Scientist: An isoleucine on a helix, flanked by aromatic rings and threonines, marks this site on a Sphingomonadales glutathione transferase.

The target is: MAATSMWRIGRKAMQIFGFPTSPYVRKVLVIAAEKGVEAELVEATPHKPTPEFLAASPFRMMPAMQDGDFTLPDSTAIAFYLDAKYPDPPLLPEEPQARGRAMWMDEFADTILSNSARAIAFNRTIGPSLLGLAKNEDAAAEAETAVTPALDWLEEQVPEQGWLVSDYSLADIAVASCIKTMTYGLDITFITSRPRTFAWLERVFQRPAWIEVTEKEVAMFKEAIVSRHHRSE

The starting binder, a nanobody, is: QVQLQESGGGLVQAGGSLRLSCAASGSVSSILAMGWYRQAPGKEREFVAAISKAGRTGYRDSVKGRFTISRDNAKNTVYLQMNSLKPEDTAVYYCAALTNPFTPQFDYWGQGTQVTVSS

In silico complex, binder last:
């Protein structure tokens, strides 16, 4: 009892600055959870940055990390840092072709899926729920159309069993995180019409790390909605 | 809470048809989508079809064109019309409902109804 209490005094969890429904933020939180690393999400926005957020993210990128005195922006950079610092379990393959493919799938998520995912979620759900904005159905529908070829391609890539590359990796985490953000603004049948993708997502989302992060994400989002309602009265 | 009750299972010859029903009760206004899964002996449960509150549908590839999911909002009931049945369709069929808008995972389940397709 006393020894454990002494060790907890003055020790801070790694801090992740961002917004809980961001696919980039979720990527990092899931990586930390898969590695058994305690990470605290500190809500941040780029238009009202705190000094702590700006110190970690000079260009206001989310997520940004603070681990003691060390700061690092960018979800992929943070993923590399965490995988090197906490190598068990590994989340990047060692074999060169698998490693390259996993990094490409991370880039596919970040550059091909992410803008559409955020546009769908924001314009149908997050903007209206948290900021009181009217739904922008035209923007959301345009994003849904734009992402369709990428999701159709993904359906052809996903294996019937297992993971996107080799073992469970950053590839699965990055892609599933983007799709999870999309579902804030999509009905489930947009995904279930792609049955291999849906089965793979079920495999990903049932992992303990995903359950933990998802429960926290949902709780934070619901609390943010309540807080907005109280301020608007 | 949501309760789901399946009916309409049975024995049918290959090439035949069955219609499954799933009646929802309880907090039915919270339901965002309903769907069907199936589980054959010795296999994992697998997705078959879903219909959203908006009426959009999604199907497992192996049933597209043969199965049709539909809903009767007045009865809070979804149906799975299964045509051109094959022995491979033999399974326990489970109704499922999605009520949480923030996760793409079905969270309520029925007891299941047996469908047996003989050759």
């Amino acid at each position: 009892m006393a020894a454990t209490s002494m060790w907890r005094i003055g020790r801070k969890a790694m801090q992740i600055f961002g917004f809980p429904t961001s696919p980039y933020v979720r990527k990092v939180l899931v990586i930390a959870a898969e590695k058994g690393v305690e990470a605290e999400l500190v809500e941040a926005t780029p238009h009202k940055p705190t000094p702590e957020f700006l110190a970690a993210s000079p260009f206001r990128m989310m997520p940004a990390m603070q681990d003691g005195d060390f700061t690092l922006p960018d979800s992929t950079a943070i993923a590399f840092y965490l995988d090197a610092k906490y190598p068990d379990p590994p989340l990047l393959p060692e074999e060169p072709q698998a490693r390259g493919r996993a990094m490409w799938m991370d880039e596919f998520a970040d550059t091909i899926l992410s803008n559409s995912a955020r546009a769908i979620a924001f314009n149908r759900t997050i903007g209206p729920s948290l900021l009181g904005l009217a739904k922008n159905e035209d923007a959301a529908a345009e994003a849904e159309t734009a992402v369709t070829p990428a999701l159709d391609w993904l359906e052809e890539q996903v294996p019937e069993q297992g993971w996107l590359v080799s073992d469970y990796s950053l590839a699965d985490i990055a892609v599933a995180s983007c799709i999870k953000t999309m579902t804030y603004g999509l009905d489930i049948t947009f995904i279930t019409s792609r049955p291999r993708t849906f089965a793979w997502l079920e495999r990903v989302f049932q992992r303990p790390a995903w359950i933990e992060v998802t429960e926290k994400e949902v709780a934070m989002f619901k609390e943010a909605i309540v807080s907005r309602h109280h301020r608007s009265e | 809470q949501v309760q789901l009750q399946e009916s309409g299972g049975g024995l049918v010859q290959a090439g035949g048809s069955l219609r499954l029903s799933c009646a929802a009760s309880g907090s039915v206004s919270s339901i965002l989508a309903m769907g069907w899964y199936r589980q054959a002996p010795g296999k994992e449960r697998e997705f078959v079809a879903a219909i959203s509150k908006a009426g959009r549908t999604g199907y497992r590839d192996s049933v597209k064109g043969r199965f049709t999911i539909s809903r009767d909002n007045a009865k809070n009931t979804v149906y799975l019309q299964m045509n051109s049945l094959k022995p491979e369709d033999t399974a326990v069929y489970y109704c499922a409902a999605l009520t949480n808008p923030f996760t793409p995972q079905f969270d309520y389940w029925g007891q299941g109804t047996q469908v047996t397709v003989s050759s």

Colleague: Numbering runs sequentially along each chain, with no antibody scheme. However plausible, these structures and outcomes are computed, not measured.

Scientist: In the binder's CDR3 loop, Phe102 rests against target Tyr184, Val218, Phe221 and Lys222, and its backbone hydrogen-bonds to Lys180. Would changing phenylalanine 102 to aspartate give a preferred candidate?

Colleague: No, the start is predicted to bind far better and remains the current lead. The candidate has no reliable placement, probably because a short, charged side chain suits that greasy patch poorly.

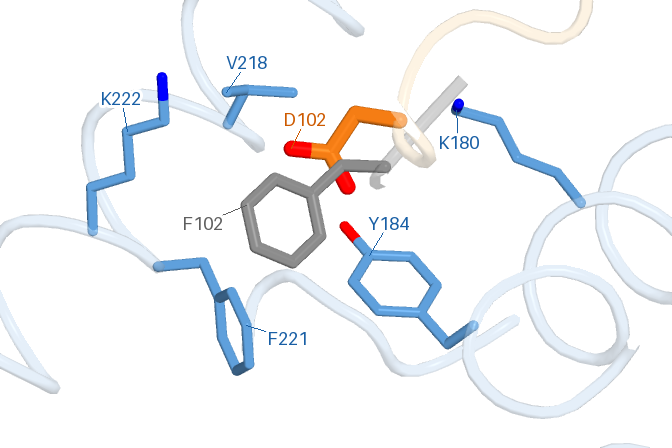
Phenylalanine 102 to aspartate, old side chain gray and new orange, with target Tyr184, Val218 and Phe221 in blue. Dashes in these pictures mark polar contacts in a single prediction; the description keeps to bonds found in a majority of the models.

Scientist: Gly58 in CDR2 grazes target Thr189, Thr192 and Ser193. What does glycine 58 to glutamate do to affinity?

Colleague: Predicted affinity falls sharply, and no dependable binding arrangement emerges. There may be too little room for a long, charged side chain.

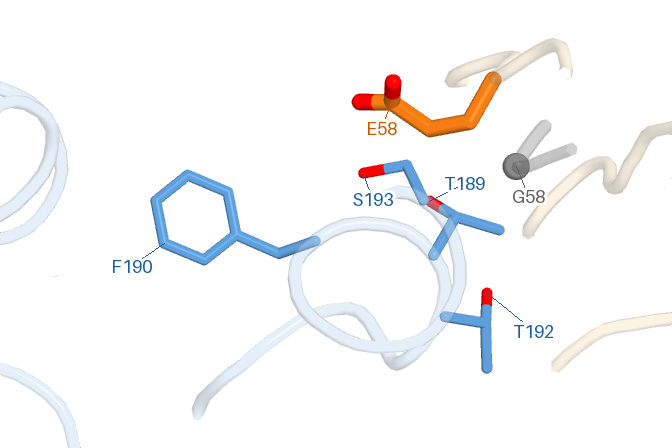
Glycine 58 to glutamate, with target Thr189, Thr192 and Ser193.

Scientist: Binder Thr57 brushes target Thr189, while binder Phe106 lies against Ile188 and Phe198. How do threonine 57 to valine and phenylalanine 106 to proline affect the favourability of binding?

Colleague: It goes down steeply in the prediction, leaving the placement uncertain. Proline removes an aromatic surface and could distort CDR3, though either substitution may contribute.

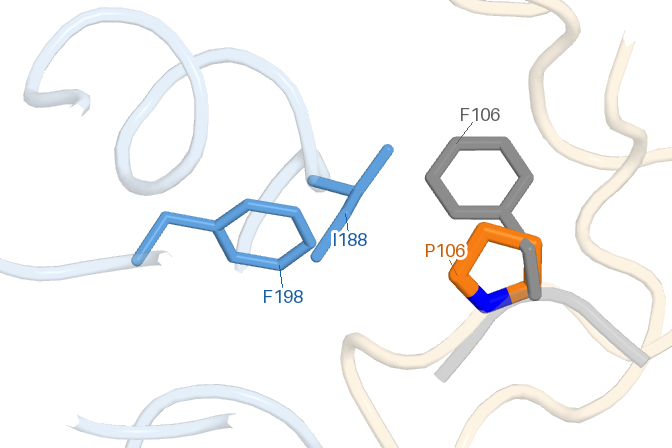
Phenylalanine 106 to proline, with target Ile188 and Phe198.

Scientist: Binder Ser52 hydrogen-bonds to Asp187 in a target loop, and Phe102 covers the target's Tyr184 patch. Is serine 52 to lysine with phenylalanine 102 to tyrosine favourable?

Colleague: No, it is predicted to be strongly unfavourable, with no trustworthy complex. Lysine may be too long to replace serine's bond, or tyrosine's hydroxyl may be awkward to bury.

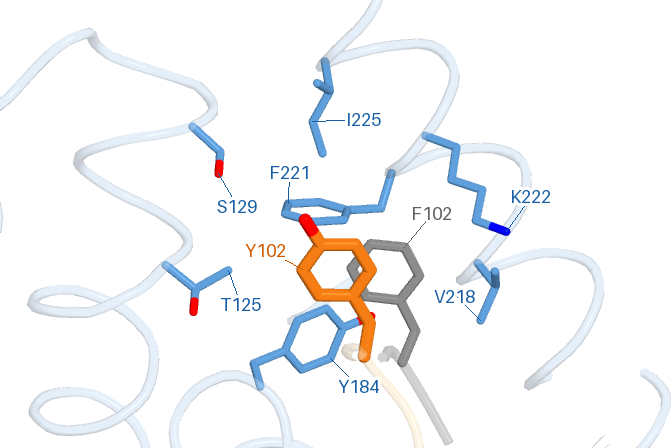
Phenylalanine 102 to tyrosine, with target Tyr184, Val218 and Phe221.

Scientist: Besides that bond from Ser52, CDR2 has a salt bridge from Arg56 to target Glu144. Would serine 52 to leucine with arginine 56 to histidine be preferred?

Colleague: No, the current lead is expected to bind far better. This candidate cannot be placed reliably. Leucine lacks the hydroxyl, and histidine is shorter than arginine and mostly neutral, so both polar links are plausibly lost.

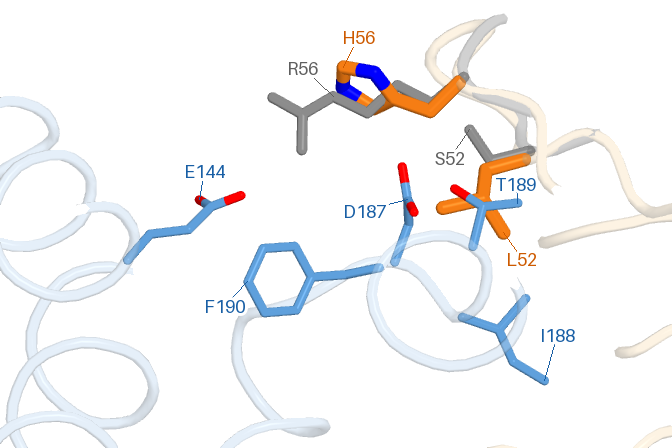
Serine 52 to leucine and arginine 56 to histidine, with target Glu144 and Asp187.

Scientist: Gln105 in CDR3 leans on target Phe205. How does affinity respond to glutamine 105 to leucine?

Colleague: Predicted affinity rises greatly, making this the current lead. Leu105 keeps the Phe205 contact and also meets target Glu202. A hydrocarbon side chain probably suits the ring and glutamate's nonpolar stem better than an amide does.

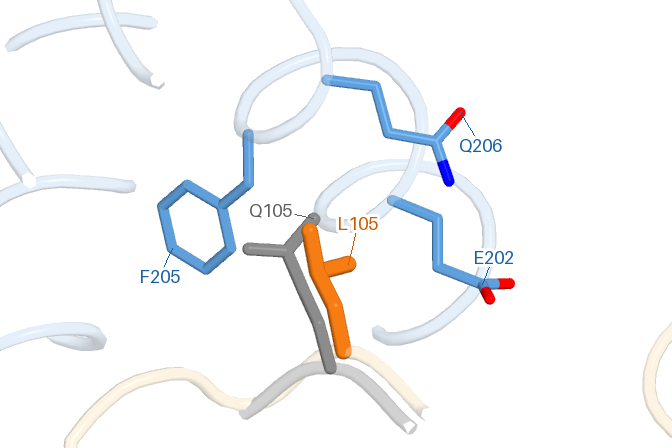
Glutamine 105 to leucine, with target Glu202 and Phe205.

Scientist: Leu98 in CDR3 touches the target's Ile188. What happens to the favourability of binding with leucine 98 to isoleucine?

Colleague: It is computed to drop a long way. Ile98 still meets Ile188, but binder Phe106 loses that residue, and framework Phe47 loses target Phe198. Branching nearer the backbone may unsettle the neighbouring packing.

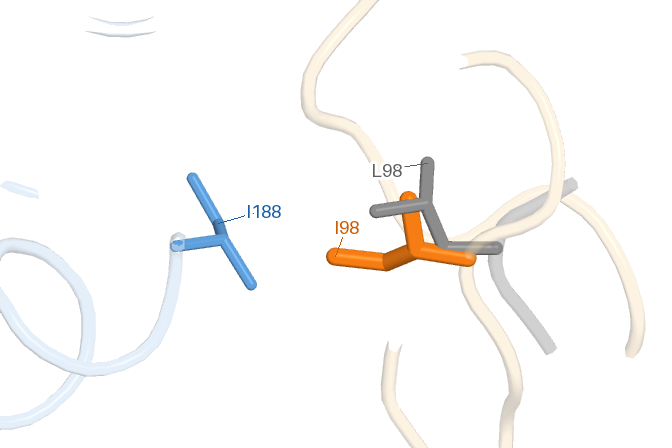
Leucine 98 to isoleucine, with target Ile188.

Scientist: Binder Gly58 skims the target around Thr192, and Phe106 contacts target Ile188 and Phe198. Is glycine 58 to arginine with phenylalanine 106 to tryptophan a favourable change?

Colleague: No, modelled binding is much worse, with no convincing arrangement. Both substitutions add bulk, and either could crowd the interface.

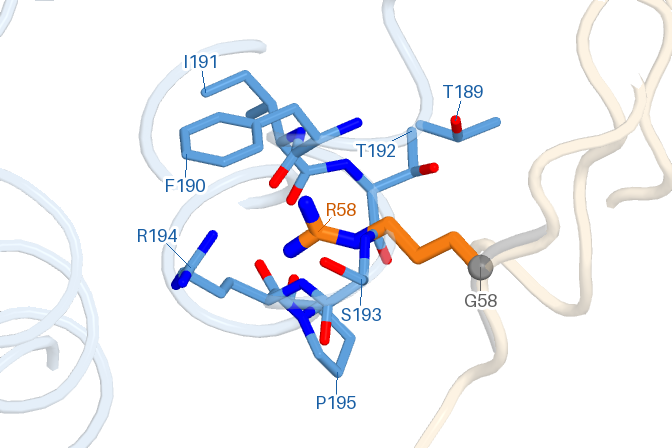
Glycine 58 to arginine, with target Thr189, Thr192 and Ser193.

Scientist: Ile51 in CDR2 only just reaches target Thr189. Would isoleucine 51 to asparagine beat the current lead?

Colleague: No, the current lead is predicted to bind better. Asn51 remains marginal. Binder Ser52 and Arg56 gain contact with Thr189, and Pro104 with target Ile188, while Phe102 loses target Lys222. These shifts don't clearly explain the decline.

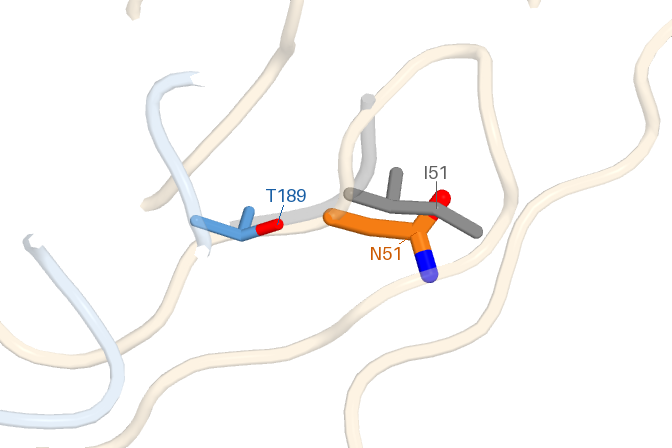
Isoleucine 51 to asparagine, with target Thr189.

Scientist: How does affinity change with phenylalanine 106 to serine alone, replacing the ring against target Ile188 and Phe198?

Colleague: Predicted affinity falls heavily, and the binder's position becomes uncertain. Small, polar serine presumably cannot cover that hydrophobic surface.

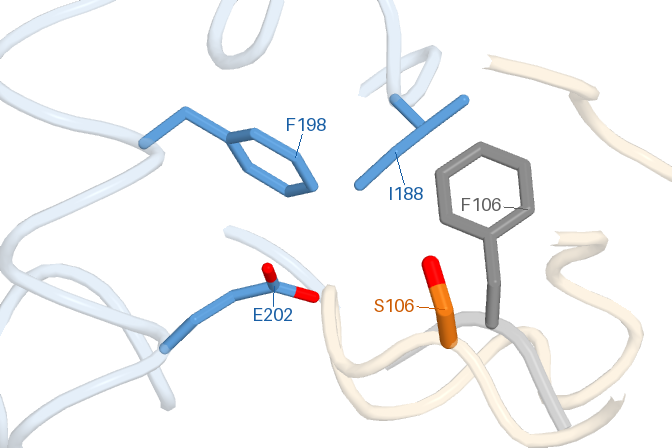
Phenylalanine 106 to serine, with target Ile188 and Phe198.

Scientist: Binder Pro101 lightly touches target Thr183, next to Phe102 on the target's Tyr184 patch. How do proline 101 to glycine and phenylalanine 102 to lysine affect the favourability of binding?

Colleague: It goes down in the prediction. Gly101 has no consistent contact, and Lys102 makes only a backbone hydrogen bond to Thr183. The framework gains some packing while CDR3 loses more of its own. Vacating the patch is a likely cost, though glycine may also loosen the loop.

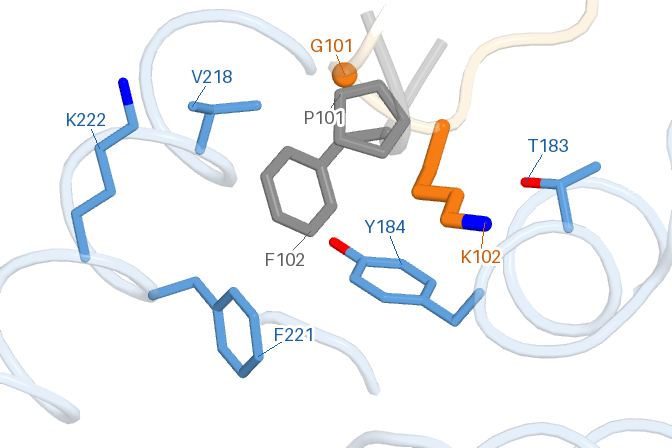
Proline 101 to glycine and phenylalanine 102 to lysine, with target Thr183, Tyr184 and Phe221.

Scientist: Binder Lys53 has no regular target partner, while Leu98 meets target Ile188. Is lysine 53 to arginine with leucine 98 to tyrosine favourable?

Colleague: Yes, predicted binding improves, and both enter the current lead. Arg53 also lacks a partner, and Tyr98 stays on Ile188. Binder Pro101 gains a backbone hydrogen bond to target Thr183, although Phe102 loses target Lys222 and Phe106 loses Ile188. Tyrosine may reseat CDR3, but its effect isn't separated from arginine's.

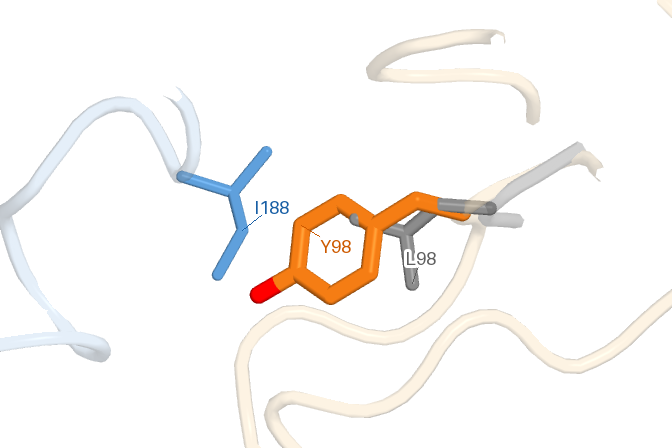
Leucine 98 to tyrosine, with target Ile188.

Scientist: Binder Gly58 still grazes target Thr189, Thr192 and Ser193, and Phe102 covers target Tyr184, Val218 and Phe221. What do glycine 58 to serine and phenylalanine 102 to methionine do to affinity?

Colleague: Predicted affinity rises, so both carry forward. Ser58 settles against the residues glycine grazed and hydrogen-bonds to Thr192. Met102 keeps the patch and the backbone bond to target Lys180. Serine seems small enough to fit and methionine greasy enough to replace the ring, though neither earns sole credit.

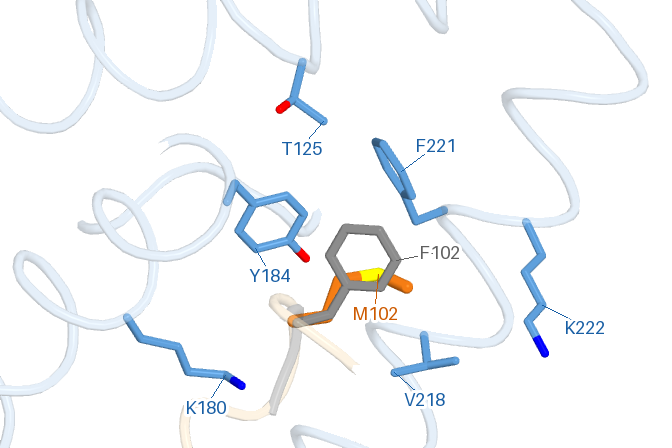
Phenylalanine 102 to methionine, with target Lys180, Tyr184, Val218 and Phe221.

Scientist: Binder Ala50 brushes target Thr189 and Thr192, and binder Thr103 rests on Thr214. Would alanine 50 to lysine with threonine 103 to alanine be preferred?

Colleague: No, the current lead is expected to bind far better. No credible placement emerges. Lysine may overfill a tight space, while alanine may give up the Thr214 contact.

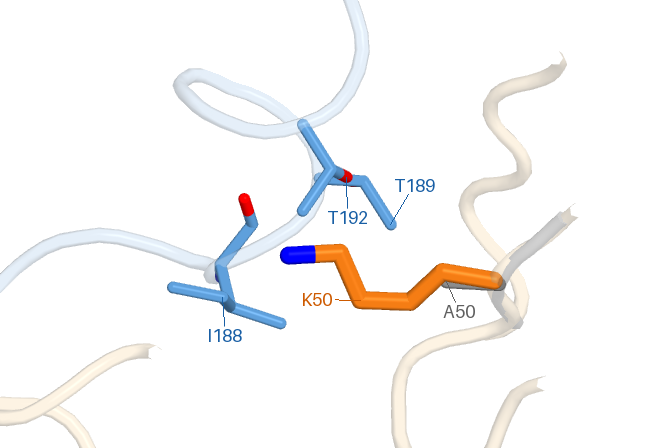
Alanine 50 to lysine, with target Ile188, Thr189 and Thr192.

Scientist: Binder Pro101 bonds through its backbone to target Thr183. How does proline 101 to lysine affect the favourability of binding?

Colleague: It is essentially unaffected in the prediction, so proline stays. Lys101 keeps that bond and adds contact with target Tyr184, without evident benefit. The backbone may matter more here than the side chain.

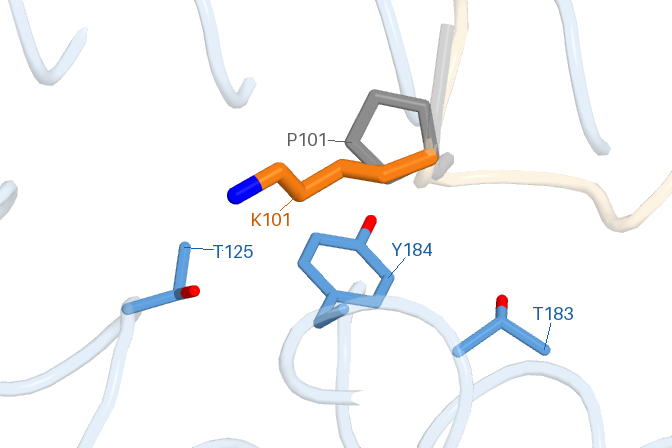
Proline 101 to lysine, with target Thr183 and Tyr184.

Scientist: Which candidate ranks highest overall?

Colleague: The one carrying Arg53, Ser58, Tyr98, Met102 and Leu105, which has a confidently modelled interface and is predicted to bind far better than the start.

Its sequence is: QVQLQESGGGLVQAGGSLRLSCAASGSVSSILAMGWYRQAPGKEREFVAAISRAGRTSYRDSVKGRFTISRDNAKNTVYLQMNSLKPEDTAVYYCAAYTNPMTPLFDYWGQGTQVTVSS

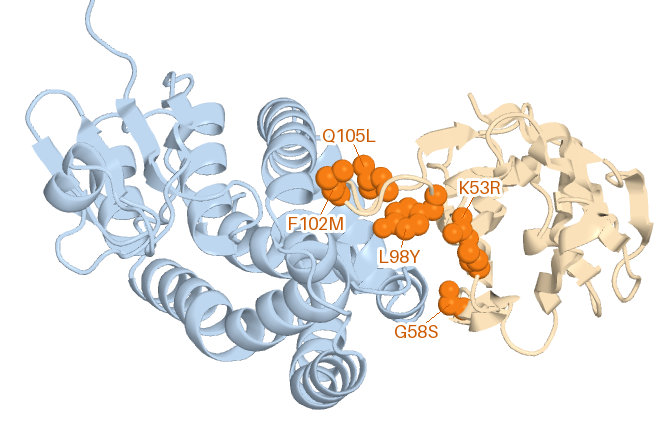
The whole final complex, target pale blue and binder pale orange, with side chains that differ from the start as orange spheres.

Scientist: What does this target want from a binder?

Colleague: The predictions favor a largely hydrophobic CDR3 against the target's helices: Tyr98 on Ile188, Met102 on Tyr184, Val218 and Phe221, Pro104 and Leu105 on Phe205, and Phe106 on Phe198. That loop's backbone bonds to target Lys180 and Thr183. In CDR2 they favor small hydroxyl side chains, with Ser52 bonding to target Asp187 and Ser58 to Thr192. The framework adds Tyr37 against target Glu202, and Phe47 against Thr192 and Phe198.

They disfavor charge at binder position 102, serine at 106, isoleucine at 98, asparagine at 51 and long, charged residues at 58. Bulk at 50 or 52 also looks risky, though that rests only on paired substitutions.